The binder covers a mostly helical, strongly acidic face of an HMA domain-containing protein from Actinomycetota. A run of aspartates and glutamates surrounds an exposed phenylalanine, and a small nonpolar patch lies alongside, formed partly by loops. Our starting point is a helical minibinder of 93 residues.

Target sequence: MSSDTIDLTVTGMTCTGCSGKVRSALESTPGVAQADVSHETGLARVTPDGTVPAEDLDFALDEAVEGAGYRVAAS

Starting binder: SARRERAMRMVNFLIARAIGRLVRAGRLSEEVTREDLERILREAREAAEEMLSPEDRRIFEEQEREMRENFDEYREEIEAIARRARARLARAA

Co-folded model of the target and the binder:
Amino acid sequence: MSSDTIDLTVTGMTCTGCSGKVRSALESTPGVAQADVSHETGLARVTPDGTVPAEDLDFALDEAVEGAGYRVAAS
Amino acid sequence: SARRERAMRMVNFLIARAIGRLVRAGRLSEEVTREDLERILREAREAAEEMLSPEDRRIFEEQEREMRENFDEYREEIEAIARRARARLARAA
Repeated sequence: MSSDTIDLTVTGMTCTGCSGKVRSALESTPGVAQADVSHETGLARVTPDGTVPAEDLDFALDEAVEGAGYRVAAS
Repeated sequence: SARRERAMRMVNFLIARAIGRLVRAGRLSEEVTREDLERILREAREAAEEMLSPEDRRIFEEQEREMRENFDEYREEIEAIARRARARLARAA
């Protein structure tokens, strides 16, 4: 069974509090099972729960990060 | 409150999803109009009726009203969201 994840590069996170906000925003997004966020690398790795098509989820995650006050870098 | 914050995140998700879908379908103008806003809200409302509790639908309706009443402020945000969606679509091509 393959487990797909969605990777985001988030800029503007300068501390652990920032990564916590981003993680909370991502995990509160419909279709997300969990999110692992590192302010040190700027990497957020999202594990979908399979209820939302990847195309919709990928875009919605960008917007969740923006709504938390941070930006998603183009990858 | 925590409940309202959760509901607002869900509402924002549905609106962003609607924008992305309309961009992929080529049905959203580059300069967003009030007609485009109504298209976005209609798409989001269809999902809201399926996914939101009755209580959270009220929060969605409040957001609809705010976006209509404050369209100029939301227009730039919608255009930014749409631009990001178009850039993502272009990279996938």

Nothing here is measured in a lab: structures and outcomes alike come from computer prediction.

The binder presents two helices to the target. On helix 1, Arg9 and Met10 touch the target's Ser28 and Pro30, while Phe13 rests against Thr29, Pro30, Val52 and Ala60. The binder's Ala16 meets Glu63, its Arg17, Arg21 and Arg24 all form salt bridges with Asp56, and Arg24 also reaches Glu55. On helix 4, Ile81 and Ala85 cover the target's Phe59, Arg84 pairs with Glu63, and Arg88 pairs with Asp58 and Asp62.

Every substitution is in the binder. We compare each variant with the reference, the best design so far, which at first is the starting binder.

## Variant 1: R24A/E49R

R24A/E49R scores below the reference. Alanine cannot make the salt bridges that Arg24 forms with the target's Glu55 and Asp56, while Glu49, on helix 2, has no steady target contact to lose. The lost charge pairing is a plausible cause, but the variant has no reliable pose and the two effects cannot be separated.

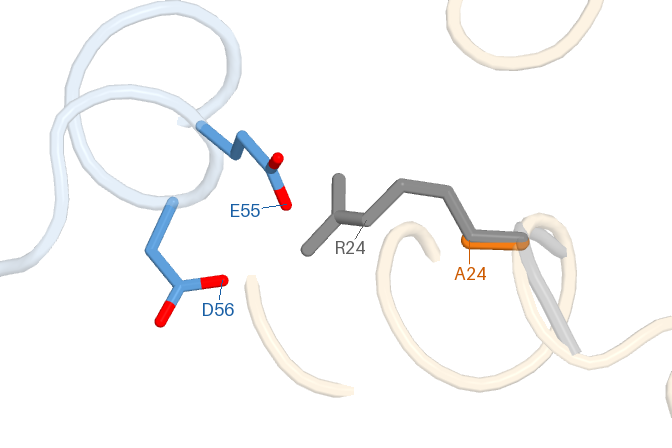
R24A overlaid on the reference pose near Glu55 and Asp56, with the old side chain gray, the new one orange and target residues blue. The close-ups each come from a single predicted structure, whose polar contacts are dashed; a bond that most other predictions lack is treated as absent in the text.

## Variant 2: A16V/R84N

A16V/R84N comes out about level with the reference, which we keep. Val16 adds the target's Phe59 to the Glu63 contact that alanine makes. Meanwhile Asn84 gives up the Glu63 salt bridge and only grazes Glu66, and the binder's Ile81 loses Phe59. Gains and losses may be cancelling.

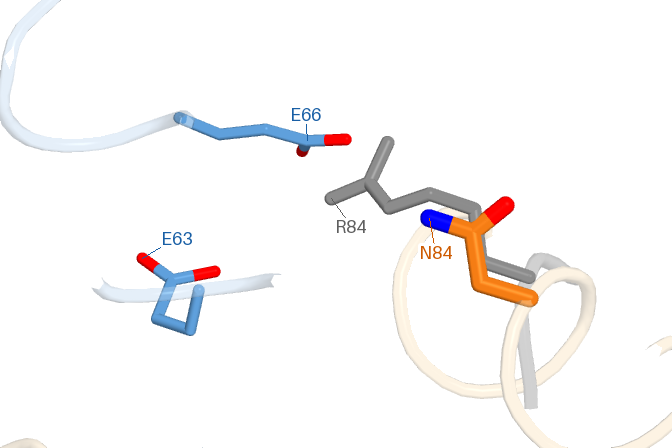
R84N beside the target's Glu63 and Glu66.

## Variant 3: R91Q

The calculation disfavors R91Q. Arg91, near the end of helix 4, only brushes the target's Ala74, and the variant cannot be placed with confidence, so contacts explain little. Removing a positive charge near an acidic surface may matter even without a salt bridge.

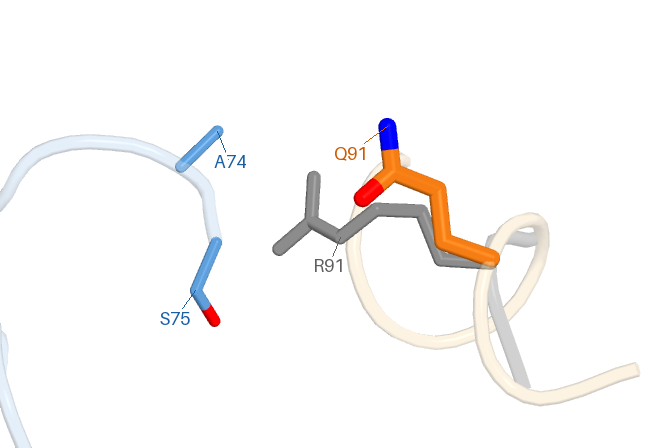
R91Q overlaid on the reference pose, near the target's Ala74 and Ser75.

## Variant 4: R9N/R24K

With R9N/R24K we see essentially no change, and the reference stays. Asn9 only skims the target's Ser28 and Pro30, and Lys24 holds no steady contact in place of arginine's salt bridges to Glu55 and Asp56. Those bridges therefore seem dispensable here, at least when position 24 remains positive.

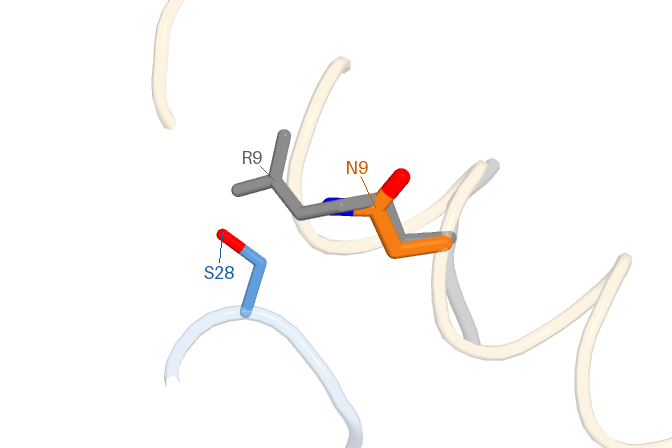
R9N near the target's Ser28, with the old binder overlaid on the new pose.

## Variant 5: F13I/R84L

F13I/R84L is disfavored. Isoleucine replaces the broad ring lying on the target's Pro30, Val52 and Ala60 with a smaller, branched group, and leucine removes the charge that pairs with Glu63. No dependable pose emerges, and either substitution could be responsible.

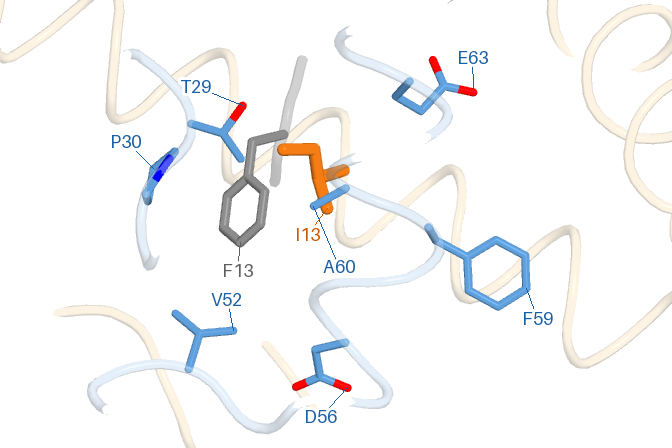
F13I among the target's Thr29, Pro30, Val52, Asp56, Phe59, Ala60 and Glu63.

## Variant 6: R17Q/R88I

R17Q/R88I scores below the reference. Arg17 pairs with the target's Asp56, and Arg88 with Asp58 and Asp62, so both contact helices lose a positive charge at once. That may be too much for this acidic face, although the variant's placement is too uncertain to tell.

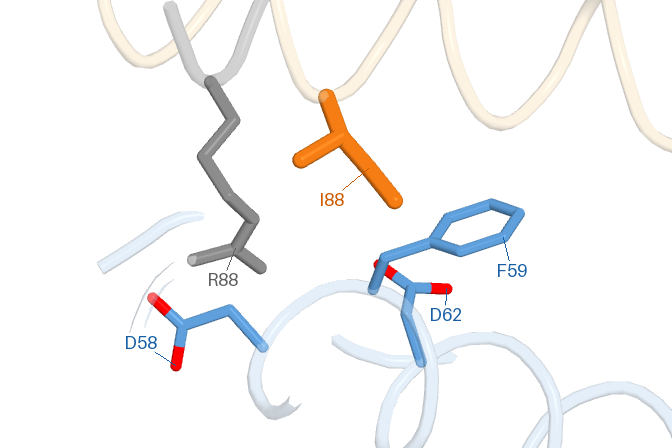
R88I beside the target's Asp58, Phe59 and Asp62.

## Variant 7: R24Y/I81L

The calculation goes against R24Y/I81L. Tyrosine puts a neutral ring where arginine meets the target's Glu55 and Asp56, and leucine shifts the branch point of a side chain fitted against Phe59 and Glu63. Without a trustworthy pose, we cannot say whether charge or shape matters more.

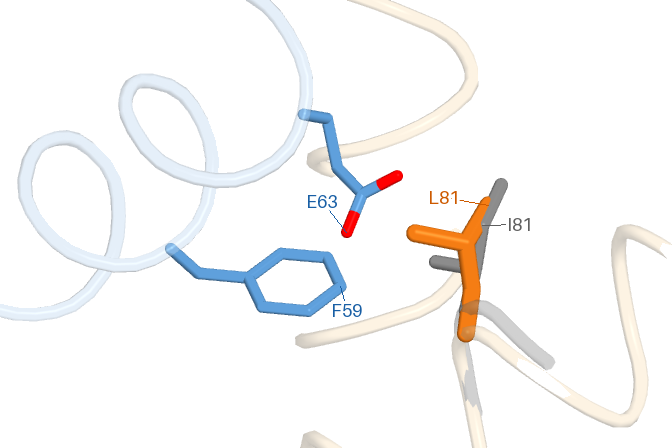
I81L overlaid on the reference pose, next to the target's Phe59 and Glu63.

## Variant 8: F13M/R84Q

For F13M/R84Q, the score falls below the reference, and the complex is again poorly defined. Methionine is nonpolar but lacks a flat, rigid face to lay on the patch around the target's Pro30. Glutamine cannot form a salt bridge with Glu63. Since variant 2 holds level with a neutral amide at 84, suspicion leans toward position 13, though Val16 may compensate in that case.

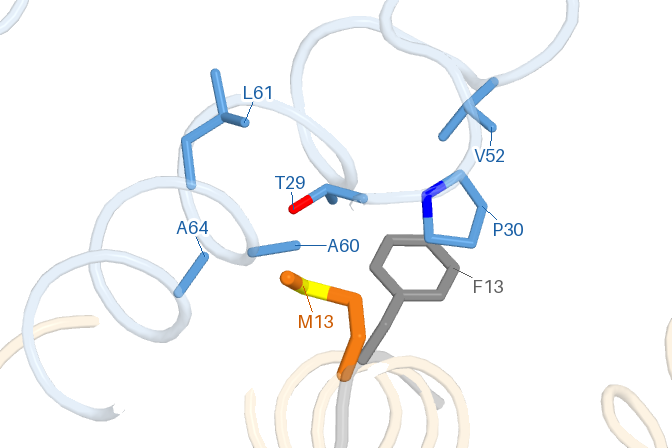
F13M overlaid on the reference pose, among the target's Thr29, Pro30, Val52, Ala60, Leu61 and Ala64.

## Variant 9: R88L

R88L scores on a par with the reference and is not carried forward. Leucine loses the salt bridges to the target's Asp58 and Asp62, but still touches Asp58 and now meets Phe59. Nonpolar contact with that ring apparently makes up for the missing charge.

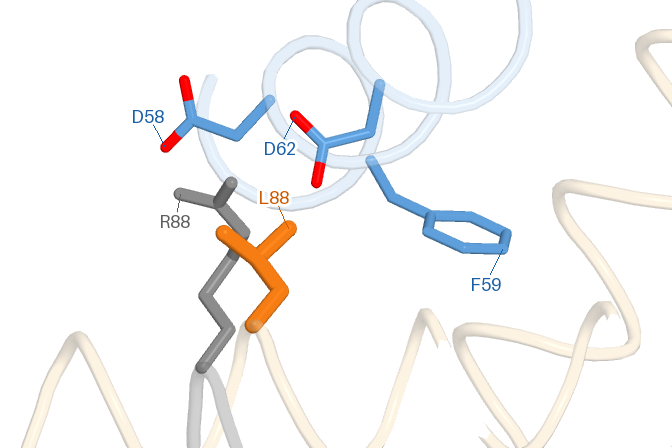
R88L beside the target's Asp58, Phe59 and Asp62.

## Variant 10: M10K/R84E

M10K/R84E is disfavored by the calculation. Lysine brings a charge to where methionine lies against the target's nonpolar Pro30, and glutamate at 84 would face Glu63 and Glu66. Repulsion is a reasonable guess, but neither substitution is tested alone and no convincing pose is found.

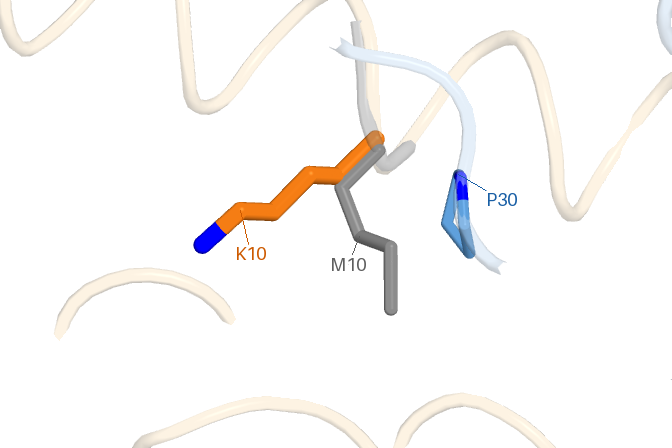
M10K overlaid on the reference pose, next to the target's Pro30.

## Variant 11: I15V/R88K

I15V/R88K scores above the reference and takes its place. Position 15 makes no steady target contact before or after. Lys88 keeps the salt bridge to the target's Asp62, loses the one to Asp58, and lies against both residues and Phe59. Elsewhere, the binder's Arg91 settles onto Ala74 and Arg24 packs against Glu55. Lysine may combine the ring contact we see for leucine with a useful charge, though an indirect effect of Val15 remains possible.

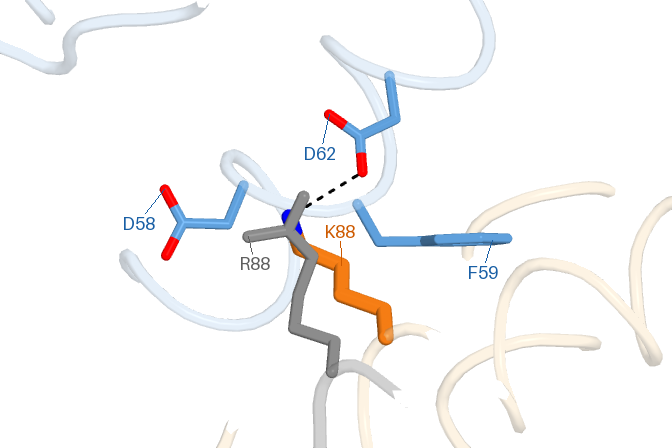
R88K beside the target's Asp58, Phe59 and Asp62.

## Variant 12: A16I/G20R

The calculation favors A16I/G20R, which becomes the reference. Ile16 reaches the target's Phe59 as well as Glu63. Where Gly20 hardly touches Phe59, arginine lies along Phe59 and Glu55 and forms a salt bridge with Asp56. The binder's Arg84 gains a bridge to Glu66, while Arg24 loses its bridge to Asp56 and Phe13 loses Thr29.

Both substitutions appear to fill space left by very small residues, and replacing glycine may also steady the helix. We cannot divide the credit between them.

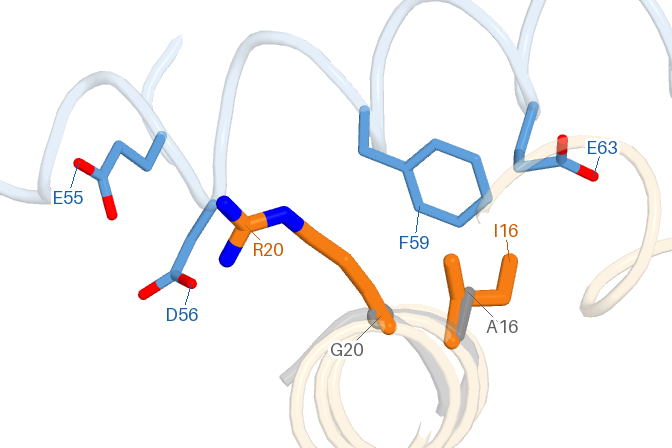
G20R and A16I with the target's Glu55, Asp56, Phe59 and Glu63.

## Variant 13: F13L

F13L scores far below the reference. Leucine still touches the target's Pro30 and Ala60 but no longer reaches Val52. Further along helix 1, Arg20 and Arg21 both lose their salt bridges to Asp56. This single substitution suggests that the ring both fills the nonpolar patch and seats the helix so its charges can pair, which fits the isoleucine and methionine variants too.

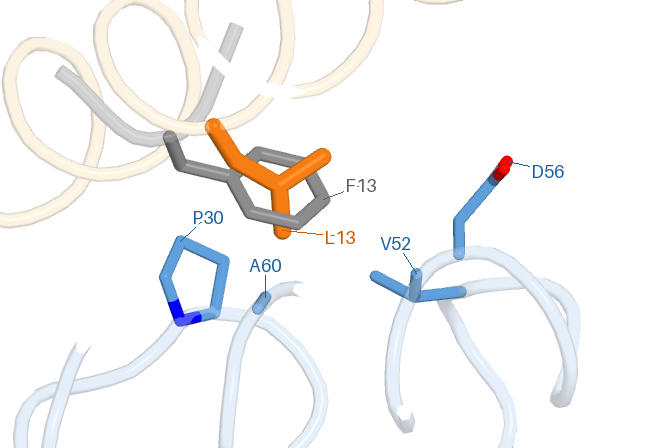
F13L among the target's Pro30, Val52, Asp56 and Ala60.

## Variant 14: R17N

R17N is favored, and we carry it forward. Asparagine stays against the target's Asp56 but exchanges arginine's salt bridge for a hydrogen bond to that residue's backbone. The binder's Phe13 now touches Asp56 too, and Ile16 shifts from Phe59 to Ala60.

With Arg20 and Arg21 already serving Asp56, another arginine is probably redundant, and a short amide may allow a closer fit. The glutamine in variant 6 is not a direct comparison, since it is longer, comes with R88I and has no Arg20 nearby.

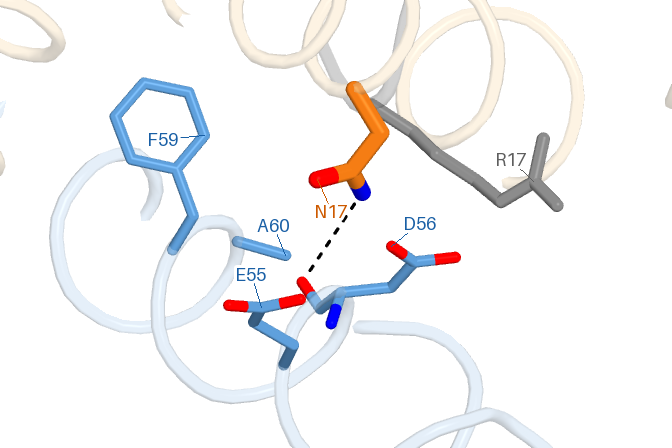
R17N with the target's Glu55, Asp56, Phe59 and Ala60.

## Variant 15: R84Y/R91E

R84Y/R91E is strongly disfavored, and its pose is unreliable. Tyrosine removes the salt bridge to the target's Glu63, and glutamate reverses the charge of the residue resting on Ala74. Helix 4 becomes much less positive, which probably suits this surface poorly, although the bulk of tyrosine could also contribute.

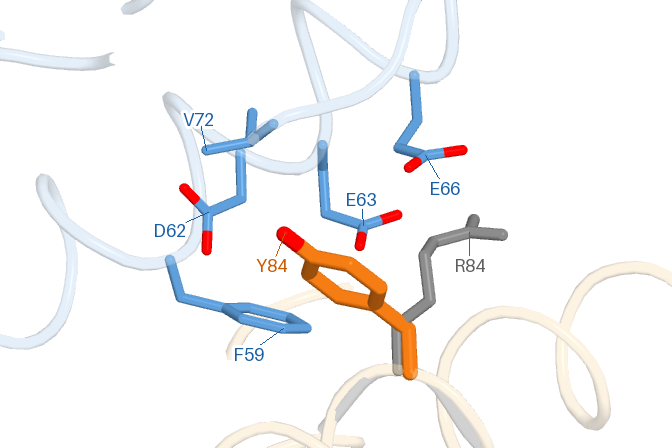
R84Y overlaid on the reference pose, near the target's Phe59, Asp62, Glu63, Glu66 and Val72.

## Variant 16: R9N/E79R

R9N/E79R makes no appreciable difference, so the reference stands. Asn9 keeps arginine's hydrogen bond to the backbone of the target's Ser28, though with less packing. Position 79, on helix 4, has no steady target contact with either side chain.

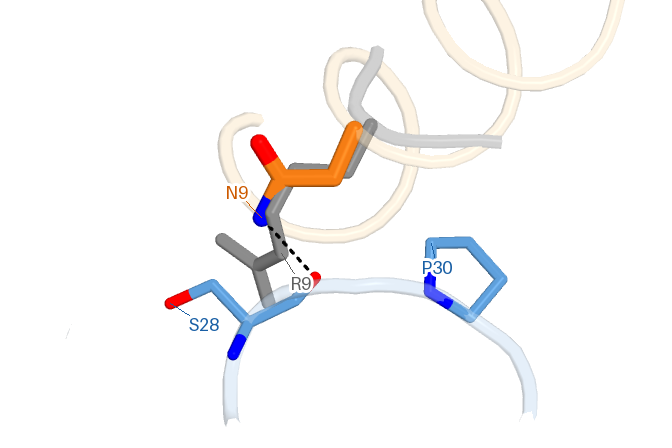
R9N near the target's Ser28 and Pro30.

## What this target wants

The best design overall is variant 14, which carries I15V/A16I/R17N/G20R/R88K. It scores far above the starting binder, and its predicted interface is confident.

Final binder: SARRERAMRMVNFLVINAIRRLVRAGRLSEEVTREDLERILREAREAAEEMLSPEDRRIFEEQEREMRENFDEYREEIEAIARRARAKLARAA

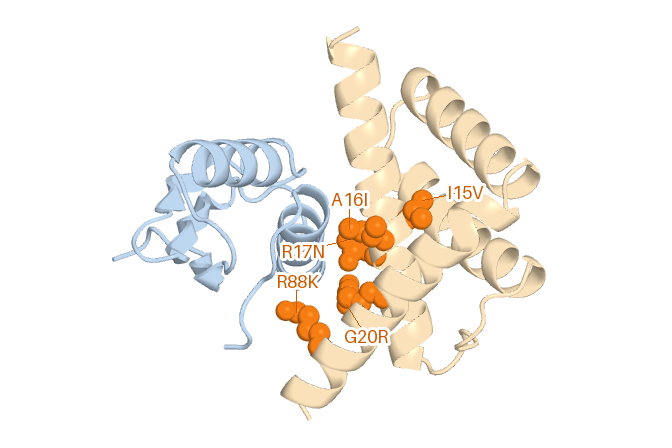
The final complex, with the target pale blue, the binder pale orange and the side chains that differ from the start as orange spheres.

The predictions favor a nonpolar center anchored by the binder's Phe13, on the target's Pro30, Val52 and Ala60. Around it, Met10 covers Pro30, Ile16 meets Ala60 and Glu63, and Ile81 and Ala85 cover Phe59, although none of these is tested alone. At position 17, they favor a short amide that hydrogen-bonds to the backbone of Asp56.

For the acidic rim, they favor long, positive side chains: Arg20, Arg21 and Arg24 toward the target's Glu55 and Asp56, Arg84 toward Glu63, and Lys88 toward Asp58 and Asp62. Arg91 is worth keeping despite its modest contact with Ala74. Individual salt bridges can be traded for packing or a backbone hydrogen bond, and position 9 appears tolerant of asparagine.

The changes to avoid, by these calculations, are an aliphatic residue at 13 and loss of the positive charge at 91. With less certainty, because they come only in pairs, the same goes for neutral residues at 24 and an acidic one at 84.